Interface mutations in an antibody Fv against a bacterial SH3 domain protein

The target was a histone acetyltransferase Rv0428c-like SH3 domain-containing protein from Actinomycetes, possibly a single domain of it: MGNAGWATWPVGSRVVVRYRIPGGVTDALGVVLRVDASGVEIATKRGPVAVPGELITHAKLVPPAPVRRPRHPDPTEPGGPA

The starting binder was an antibody Fv: VH: QVQLQESGPGLVKPSETLSLTCTVSGFSISKYMWHWVRQAPGKGLEWLGVIYGFGPTLYNTPFTSRLTISVDTSKNQFSLKLSSVTAADTAVYYCARSQFGALDHWGQGTLVTVSS VL: EIVLTQSPDFQSVTPKEKVTITCRASQSVFKTLHWYQQKPDQSPKLLIKHASTLESGIPSRFSGSGSGTDFTLTINSLEAEDAATYYCQQYLGGLLTFGQGTKLEIK

In silico complex, binder last:
């Protein structure tokens, strides 16, 4: 009931999903890669994760990540590691 | 029909880099999570890592310093490079697709032997 | 790291018998446990996903059960073509691990 809204998220949505893991809960923050009634796959900063729907305890859409203003006008120039 | 096919040299010298490519047909590679798994002769399955599209990767802990997984979306391929190989890296290498944590499609596997 | 331990390592079985293979996780994986069959010289094949969901095209003699740390794969009436090595697998907490495998041979 409360968390069923995530099953309808469009691919590309920026989201945070809190889910059960061994020993507690953790958050997956990132961009929806796939979603259906069985779960959600999210591209996080640390890598892609697969979250089974039955383990989700909290889920919401979040604002886009803050954009760092580049010093150069050409955004294609390689940056350092994030 | 989804098919995954591993390709690359079957013999690699110690200390060199093992390089393999998985060619995917039937799906866009940009839509799923893609894995490398290996199996030493007579041994069990060992997960190496995963990539999604051209985006994030996650590597199994013993391989974090030696493994690179990459994708070429224009060729619908993803690749593995494993540096500084030893005889312990001799194995059949599989590529696989996952959905929600289950590996539902596998390549046929390719044997890579590390030998002088 | 979540370690999956299978039992038995090896079993010689008679056709038509019921066969049970177990997988124990070192920490709860809830229901995020999957089963694979690997026949000699072949790639693994997904049999059961999410502990108990039979993959499309897999014979109904295969079933899975369990949650938490203890899981079972059952073959209700063994066929000769079921001679293979069976693996359990989980992907919770970001790292994917396999059990060590259970080899079934037909007598």
């Amino acid at each position: 009931m409360g968390n069923a809204g995530w099953a309808t998220w469009p691919v590309g949505s920026r989201v945070v999903v809190r889910y059960r893991i061994p020993g507690g809960v953790t958050d997956a923050l990132g961009v929806v890669l796939r979603v259906d009634a069985s779960g959600v796959e999210i591209a996080t900063k640390r890598g892609p994760v697969a979250v089974p729907g039955e383990l989700i305890t909290h889920a919401k859409l979040v604002p886009p990540a803050p954009v760092r203003r580049p010093r150069h006008p050409d955004p294609t120039e390689p940056g350092g590691p994030a | 029909q989804v098919q995954l096919q591993e390709s690359g040299p079957g013999l690699v010298k110690p200390s060199e880099t093992l390089s393999l490519t998985c060619t995917v047909s039937g799906f866009s590679i940009s839509k799923y999570m893609w894995h490398w798994v290996r199996q030493a002769p007579g041994k069990g399955l060992e997960w190496l890592g995963v990539i999604y599209g051209f985006g994030p990767t996650l590597y199994n802990t013993p391989f974090t310093s030696r493994l690179t997984i990459s994708v070429d979306t224009s060729k619908n391929q993803f690749s593995l490079k494993l540096s500084s190989v030893t005889a312990a890296d001799t194995a059949v290498y599989y590529c696989a697709r996952s959905q929600f944590g289950a590996l539902d499609h596998w390549g046929q596997g390719t044997l890579v032997t590390v030998s002088s | 790291e979540i370690v999956l331990t299978q039992s038995p390592d090896f079993q010689s079985v008679t056709p038509k018998e019921k066969v049970t293979i177990t997988c124990r996780a070192s920490q709860s994986v809830f229901k995020t446990l999957h089963w694979y069959q690997q026949k000699p010289d072949q790639s693994p094949k997904l049999l059961i996903k999410h502990a108990s969901t039979l993959e499309s095209g897999i014979p109904s003699r295969f079933s899975g059960s369990g949650s938490g740390t203890d899981f079972t794969l059952t073959i209700n009436s063994l066929e000769a073509e079921d001679a293979a090595t069976y693996y359990c697998q989980q992907y919770l907490g970001g790292l994917l691990t396999f059990g060590q495998g259970t080899k079934l041979e037909i007598k």

Binder residues are marked heavy or light and numbered sequentially along each chain. Nothing was assayed, and all structures and effects on binding were predicted by a model.

The site lay mostly on strands. Heavy CDR3 covered target R34 to E41, while heavy CDR2 met target L33, G47 and P48. The light chain reached target R20 to P22, A50, P52 and the helical E54 and L55. Each step mutated the baseline, the best design up to that point.

Step 1 introduced light F30→Q and K31→N, and predicted binding was far worse than that of the baseline. Light F30 had rested against target R20, I21 and L55, and light K31 against target E54. The amides gave up a ring and a positive charge, but the variant could not be placed reliably, leaving the cause open.

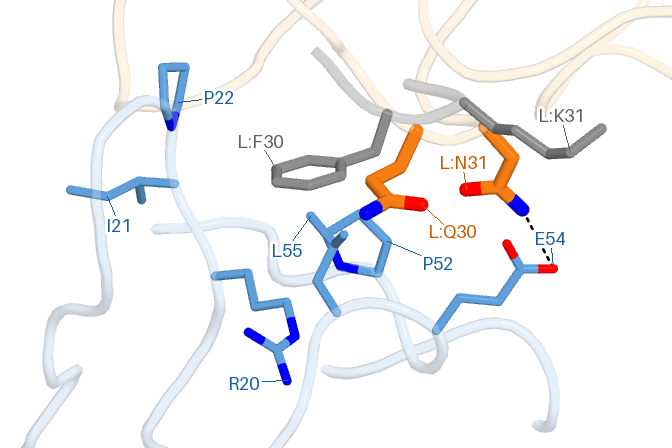
Light F30→Q and K31→N near target R20, I21, E54 and L55, with old side chains gray, new ones orange and target residues blue. Throughout, dashed lines are the polar contacts of just the one model drawn; the text follows the consensus of the predictions, so the two can differ.

In step 2, heavy F100→T with light K31→R was predicted to make the binder stick much less tightly. Heavy F100 had spanned target R34 to D36 and G39 to E41, a surface probably too broad for threonine. Light R31 kept the charge that had faced target E54, but no dependable pose emerged.

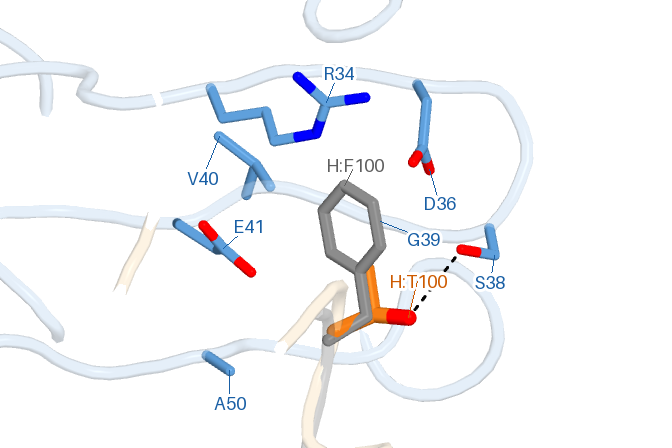
Heavy F100→T beside target R34, D36, V40 and E41.

When step 3 introduced heavy Y52→N and F100→N, modeled binding declined. Small amides replaced the rings that had covered target L33 and P48 and the patch around target V40. Lost nonpolar packing was a plausible cause, although the new contacts were uncertain.

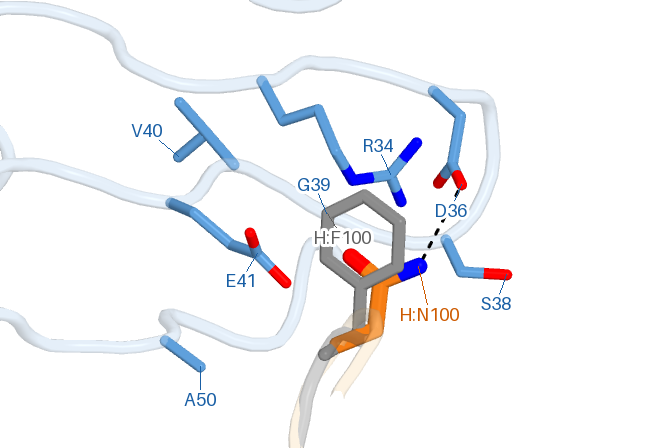
Heavy F100→N beside target R34, D36, V40 and E41.

For step 4, the model suggested that heavy M33→N, F54→G and P56→N with light L54→R greatly loosened binding. Heavy M33 had lain against target E41 and P48, and heavy P56 against target G47, whereas the other two positions lacked stable contacts. With no reliable pose, the loss could not be traced to one mutation.

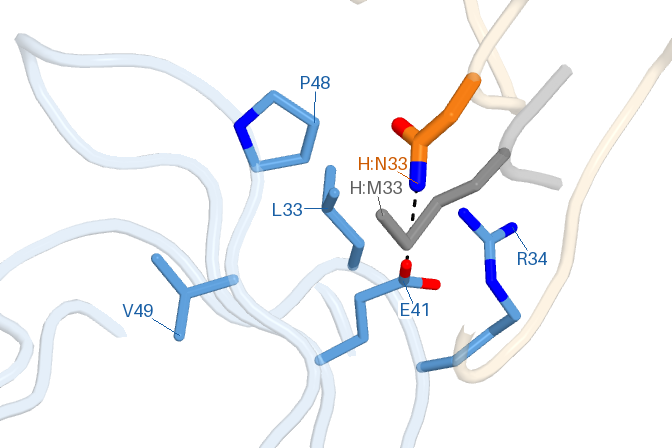
Heavy M33→N near target L33, E41 and P48.

In step 5, the binder carrying heavy Y52→I and T57→N showed a gain in predicted affinity and became the baseline. Heavy I52 kept the contacts with target L33 and P48 and added A43, suggesting that a branched aliphatic side chain fitted this nonpolar patch. Heavy F54 also settled against target L33. Heavy N57, like the threonine, only grazed target R46 to P48.

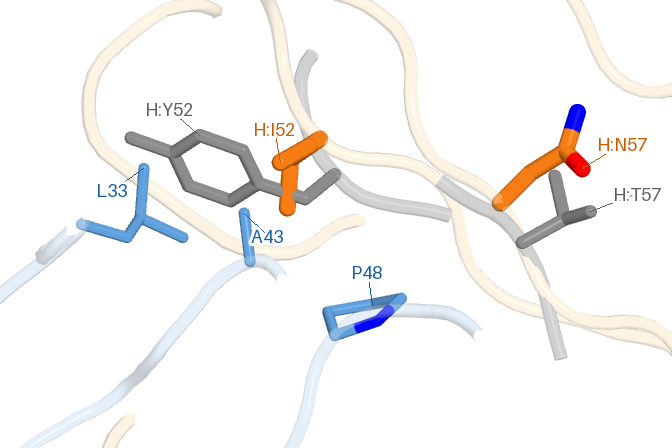
Heavy Y52→I and T57→N with target L33, A43 and P48.

After heavy Y32→Q and light F30→Y in step 6, computed binding was far worse than the baseline's. Heavy Y32 had leaned on target R34, and the light mutation added a hydroxyl to a ring that had touched target I21 and L55. Either could have hurt, and the variant had no trustworthy pose.

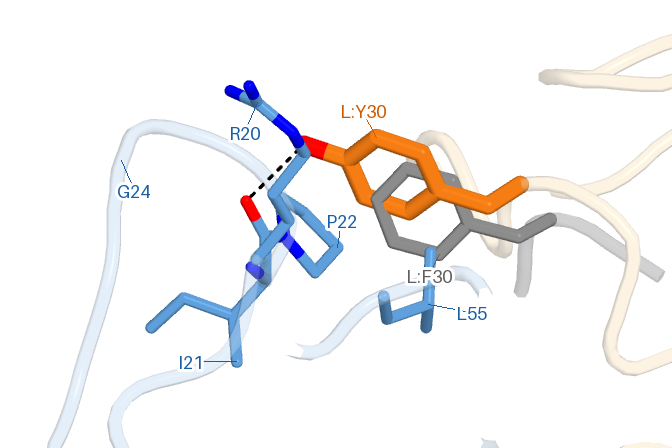
Light F30→Y near target R20, I21 and L55.

In step 7, heavy P56→I and L58→S were predicted to make the binder stick more tightly, and both were carried forward. Heavy P56 had by then only brushed target T44 and P48, whereas isoleucine rested on target G47, where the absence of a side chain leaves the backbone accessible. Heavy position 58 stayed peripheral.

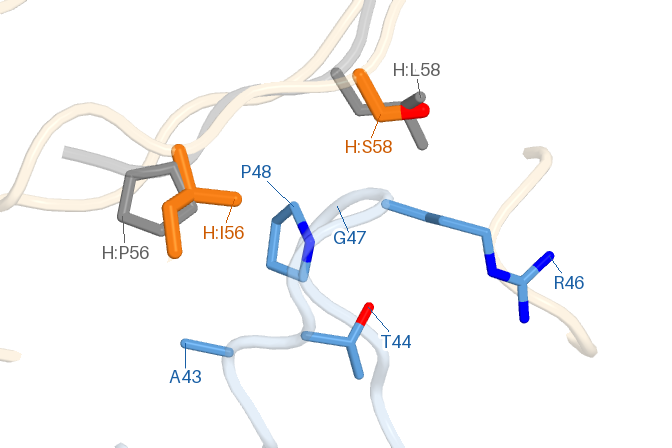
Heavy P56→I and L58→S beside target T44, R46, G47 and P48.

When step 8 introduced heavy K31→E, I56→V and F100→Y with light F30→D, predicted binding declined sharply. Heavy Y100 kept the ring contacts and added hydrogen bonds to target V35 and D36. Heavy V56 still met target G47, and heavy E31 gained a backbone hydrogen bond to target R34, while heavy Q99 lost its bond to that arginine. Light D30 formed a salt bridge with target R20 but left I21 and sat near the like-charged E54. Repulsion and the cost of burying polar groups may have outweighed the new bonds.

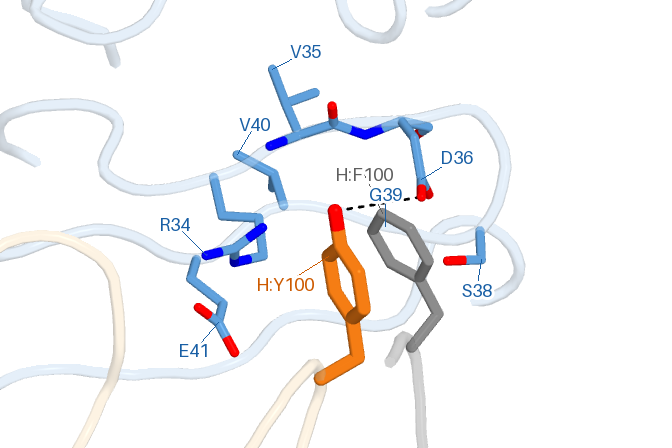
Heavy F100→Y with target R34, V35, D36 and E41.

The modeled complex in step 9 suggested that heavy N57→T and S58→I loosened binding greatly. Heavy T57 stayed marginal, heavy I58 made fuller contact with target G47 and P48, and heavy Y32 gained a hydrogen bond to target R34. Light Y91 lost its packing against target A50, but the contacts did not clearly explain so large a drop.

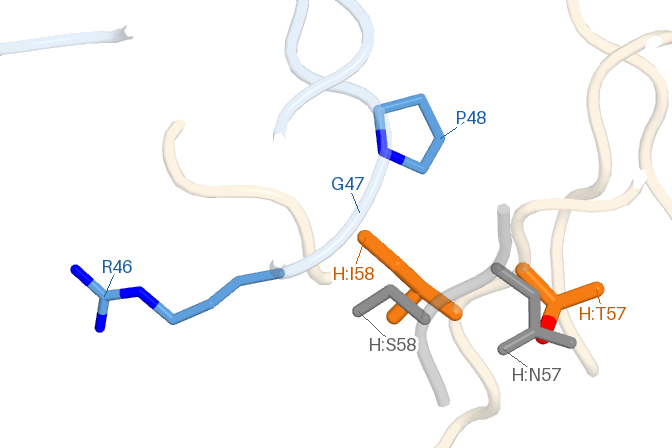
Heavy S58→I and N57→T beside target R46, G47 and P48.

In step 10, the binder carrying heavy F100→R and light T32→M showed a large loss of predicted affinity. Heavy R100 formed a salt bridge with target D36, but it gave up the ring's broad packing and brought positive charge close to target R34, probably a poor exchange. Light M32 kept target P52 and added E54, while light Y91 again lost target A50.

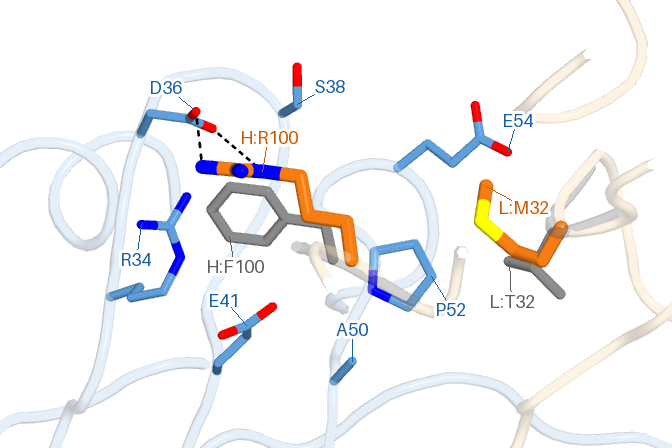
Heavy F100→R and light T32→M with target R34, D36, P52 and E54.

After heavy F54→S and light F30→G in step 11, predicted binding was better, and this design became the baseline. Heavy S54 gave up a contact with target A43, and light G30 only skimmed target E54 and L55. However, light L92 gained packing against target Y19, P52 and L55. Glycine may have let the light loops settle differently, which the larger replacements tried there might not have allowed.

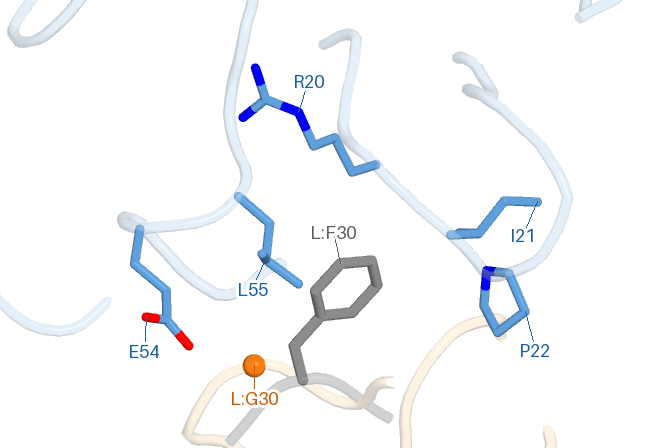
Light F30→G near target R20, I21, E54 and L55.

In step 12, heavy I52→M and N57→F with light S28→N and Y91→R were predicted to make the binder stick far less tightly. Heavy I52 had covered target L33, A43 and P48, and light Y91 had covered target A50, a nonpolar spot unlikely to suit arginine. The other two positions had been marginal. The variant's placement was too uncertain to test this explanation.

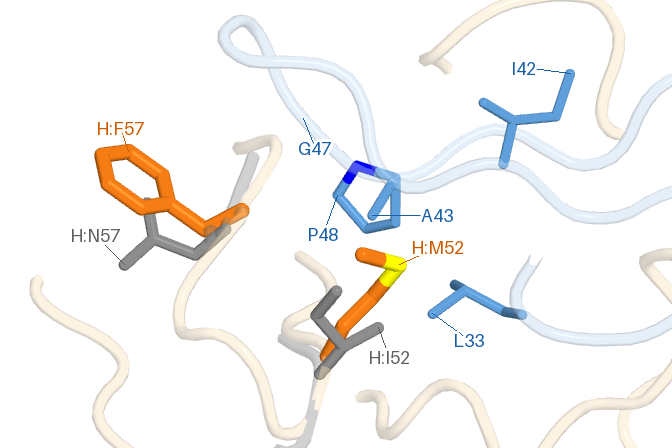
Heavy I52→M and N57→F, laid onto the earlier design's pose, near target L33, A43, G47 and P48.

When step 13 introduced heavy V50→Y and light Q27→F, computed binding fell steeply. Heavy V50 had touched target P48, and light Q27 had touched target P22. Aromatic rings often stack well on proline, but there may have been too little room here, and no convincing pose was found.

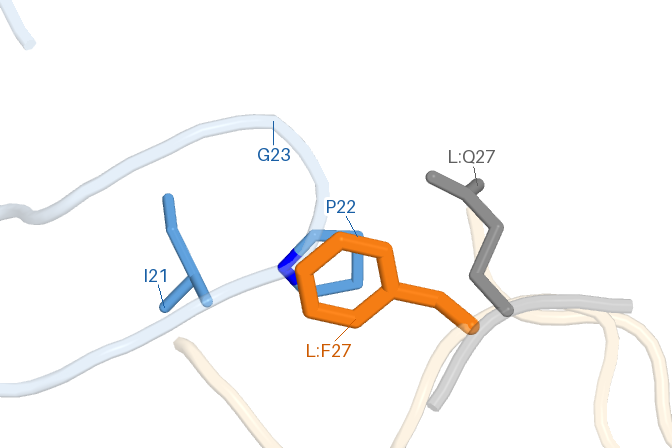
Light Q27→F, laid onto the earlier design's pose, beside target I21, P22 and G23.

For step 14, the model suggested that heavy I52→Y, S54→F, I56→P and N57→T, all reversions to starting residues, greatly loosened binding. Heavy Y52 retained target L33 and P48 but lost A43, while the other positions made much the same contacts as before. This agreed with step 5 in favoring isoleucine, without isolating its effect.

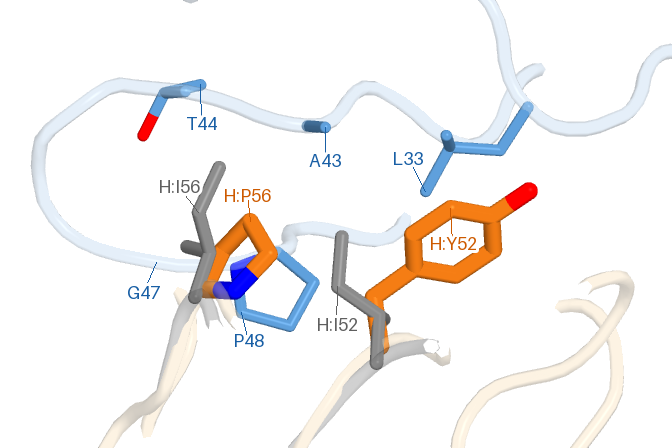
Heavy I56→P and I52→Y with target L33, A43, G47 and P48.

In step 15, the binder carrying heavy I52→Y, S54→F, I56→N and Q99→E showed a large loss of predicted affinity. Heavy N56 reached target A43 and hydrogen-bonded to the backbone of target T44, and heavy E99 replaced a hydrogen bond to target R34 with a salt bridge. Heavy Y52 again lacked the contact with target A43, and heavy F54 found no stable partner. The polar gains apparently did not offset the altered loop.

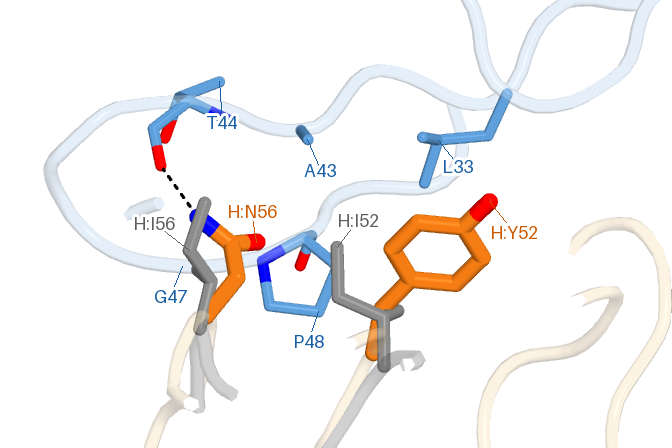
Heavy I56→N and I52→Y with target L33, A43, T44 and G47.

After light V29→Y, H50→S, G93→L and G94→E in step 16, predicted binding was better than the baseline's, and all four were kept. Light Y29 lay against target I21, P22, P52 and L55, whereas valine had hardly reached the target. In place of the glycines, light L93 met target I21 and light E94 met target G47 and V49. Light S50 made no stable contact, light I2 lost target P22, and light L92 lost target Y19 and P52. The new packing presumably outweighed these losses.

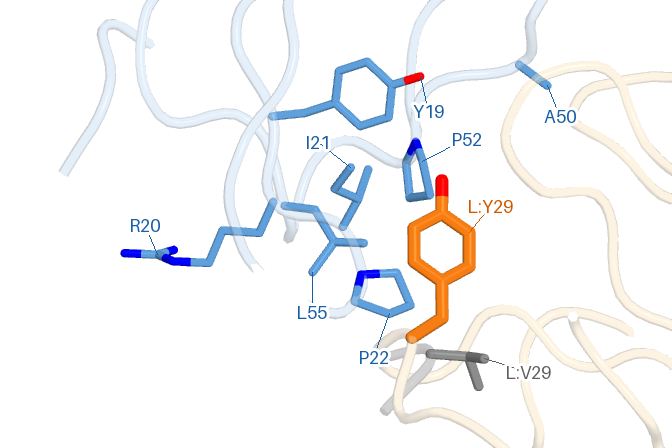
Light V29→Y among target I21, P22, P52 and L55.

In step 17, heavy G101→I and light Y29→I were predicted to make the binder stick much less tightly. Heavy I101 gained packing against target A50, but light I29 held none of the tyrosine's contacts, and light E94 lost target G47. The shorter reach of light I29 was a likely cause, although added bulk in heavy CDR3 could have contributed.

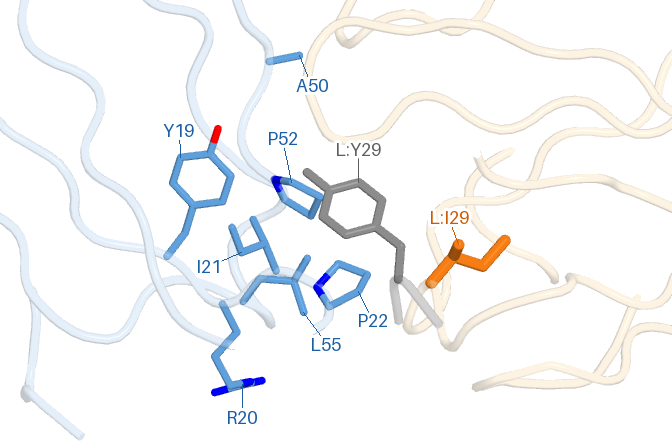
Light Y29→I among target I21, P22, P52 and L55.

The design from step 16 was the best overall, with a confidently modeled interface and far better predicted binding than the start. It carried heavy Y52→I, F54→S, P56→I, T57→N and L58→S, and light V29→Y, F30→G, H50→S, G93→L and G94→E.

Its sequence was: VH: QVQLQESGPGLVKPSETLSLTCTVSGFSISKYMWHWVRQAPGKGLEWLGVIIGSGINSYNTPFTSRLTISVDTSKNQFSLKLSSVTAADTAVYYCARSQFGALDHWGQGTLVTVSS VL: EIVLTQSPDFQSVTPKEKVTITCRASQSYGKTLHWYQQKPDQSPKLLIKSASTLESGIPSRFSGSGSGTDFTLTINSLEAEDAATYYCQQYLLELLTFGQGTKLEIK

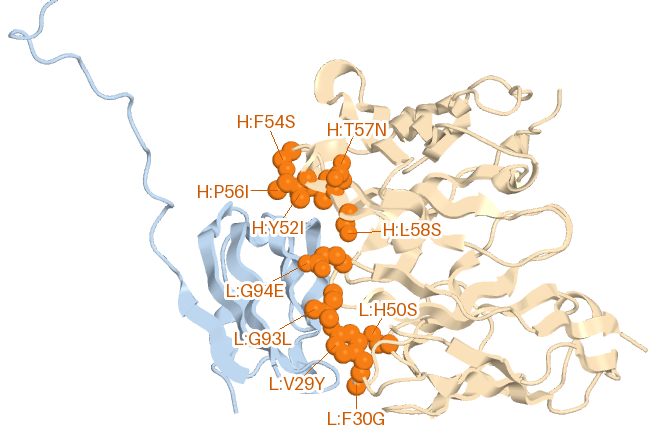
The whole final complex, with the target pale blue, the binder pale orange and side chains that differ from the start as orange spheres.

The predictions favored close, largely nonpolar packing in three regions, although no mutation was tested alone. Phenylalanine at heavy 100 covered the stretch from target R34 to E41, supported by heavy Y32 and Q99 at target R34. Aliphatic side chains at heavy 33, 50, 52 and 56 covered target L33, A43, G47 and P48, with isoleucine preferred at the last two positions and small polar residues at heavy 54, 57 and 58. On the light chain, tyrosine at 29 beside glycine at 30, together with leucines at 92 and 93, covered target I21, P22, P52 and L55, while light Y91 held target A50 and the P48 backbone.

The predictions disfavored designs that replaced heavy F100, heavy I52 or light Y29, enlarged heavy V50 or G101, or placed like charges near target R34 or E54. Added hydrogen bonds and salt bridges did not rescue variants that gave up nonpolar packing.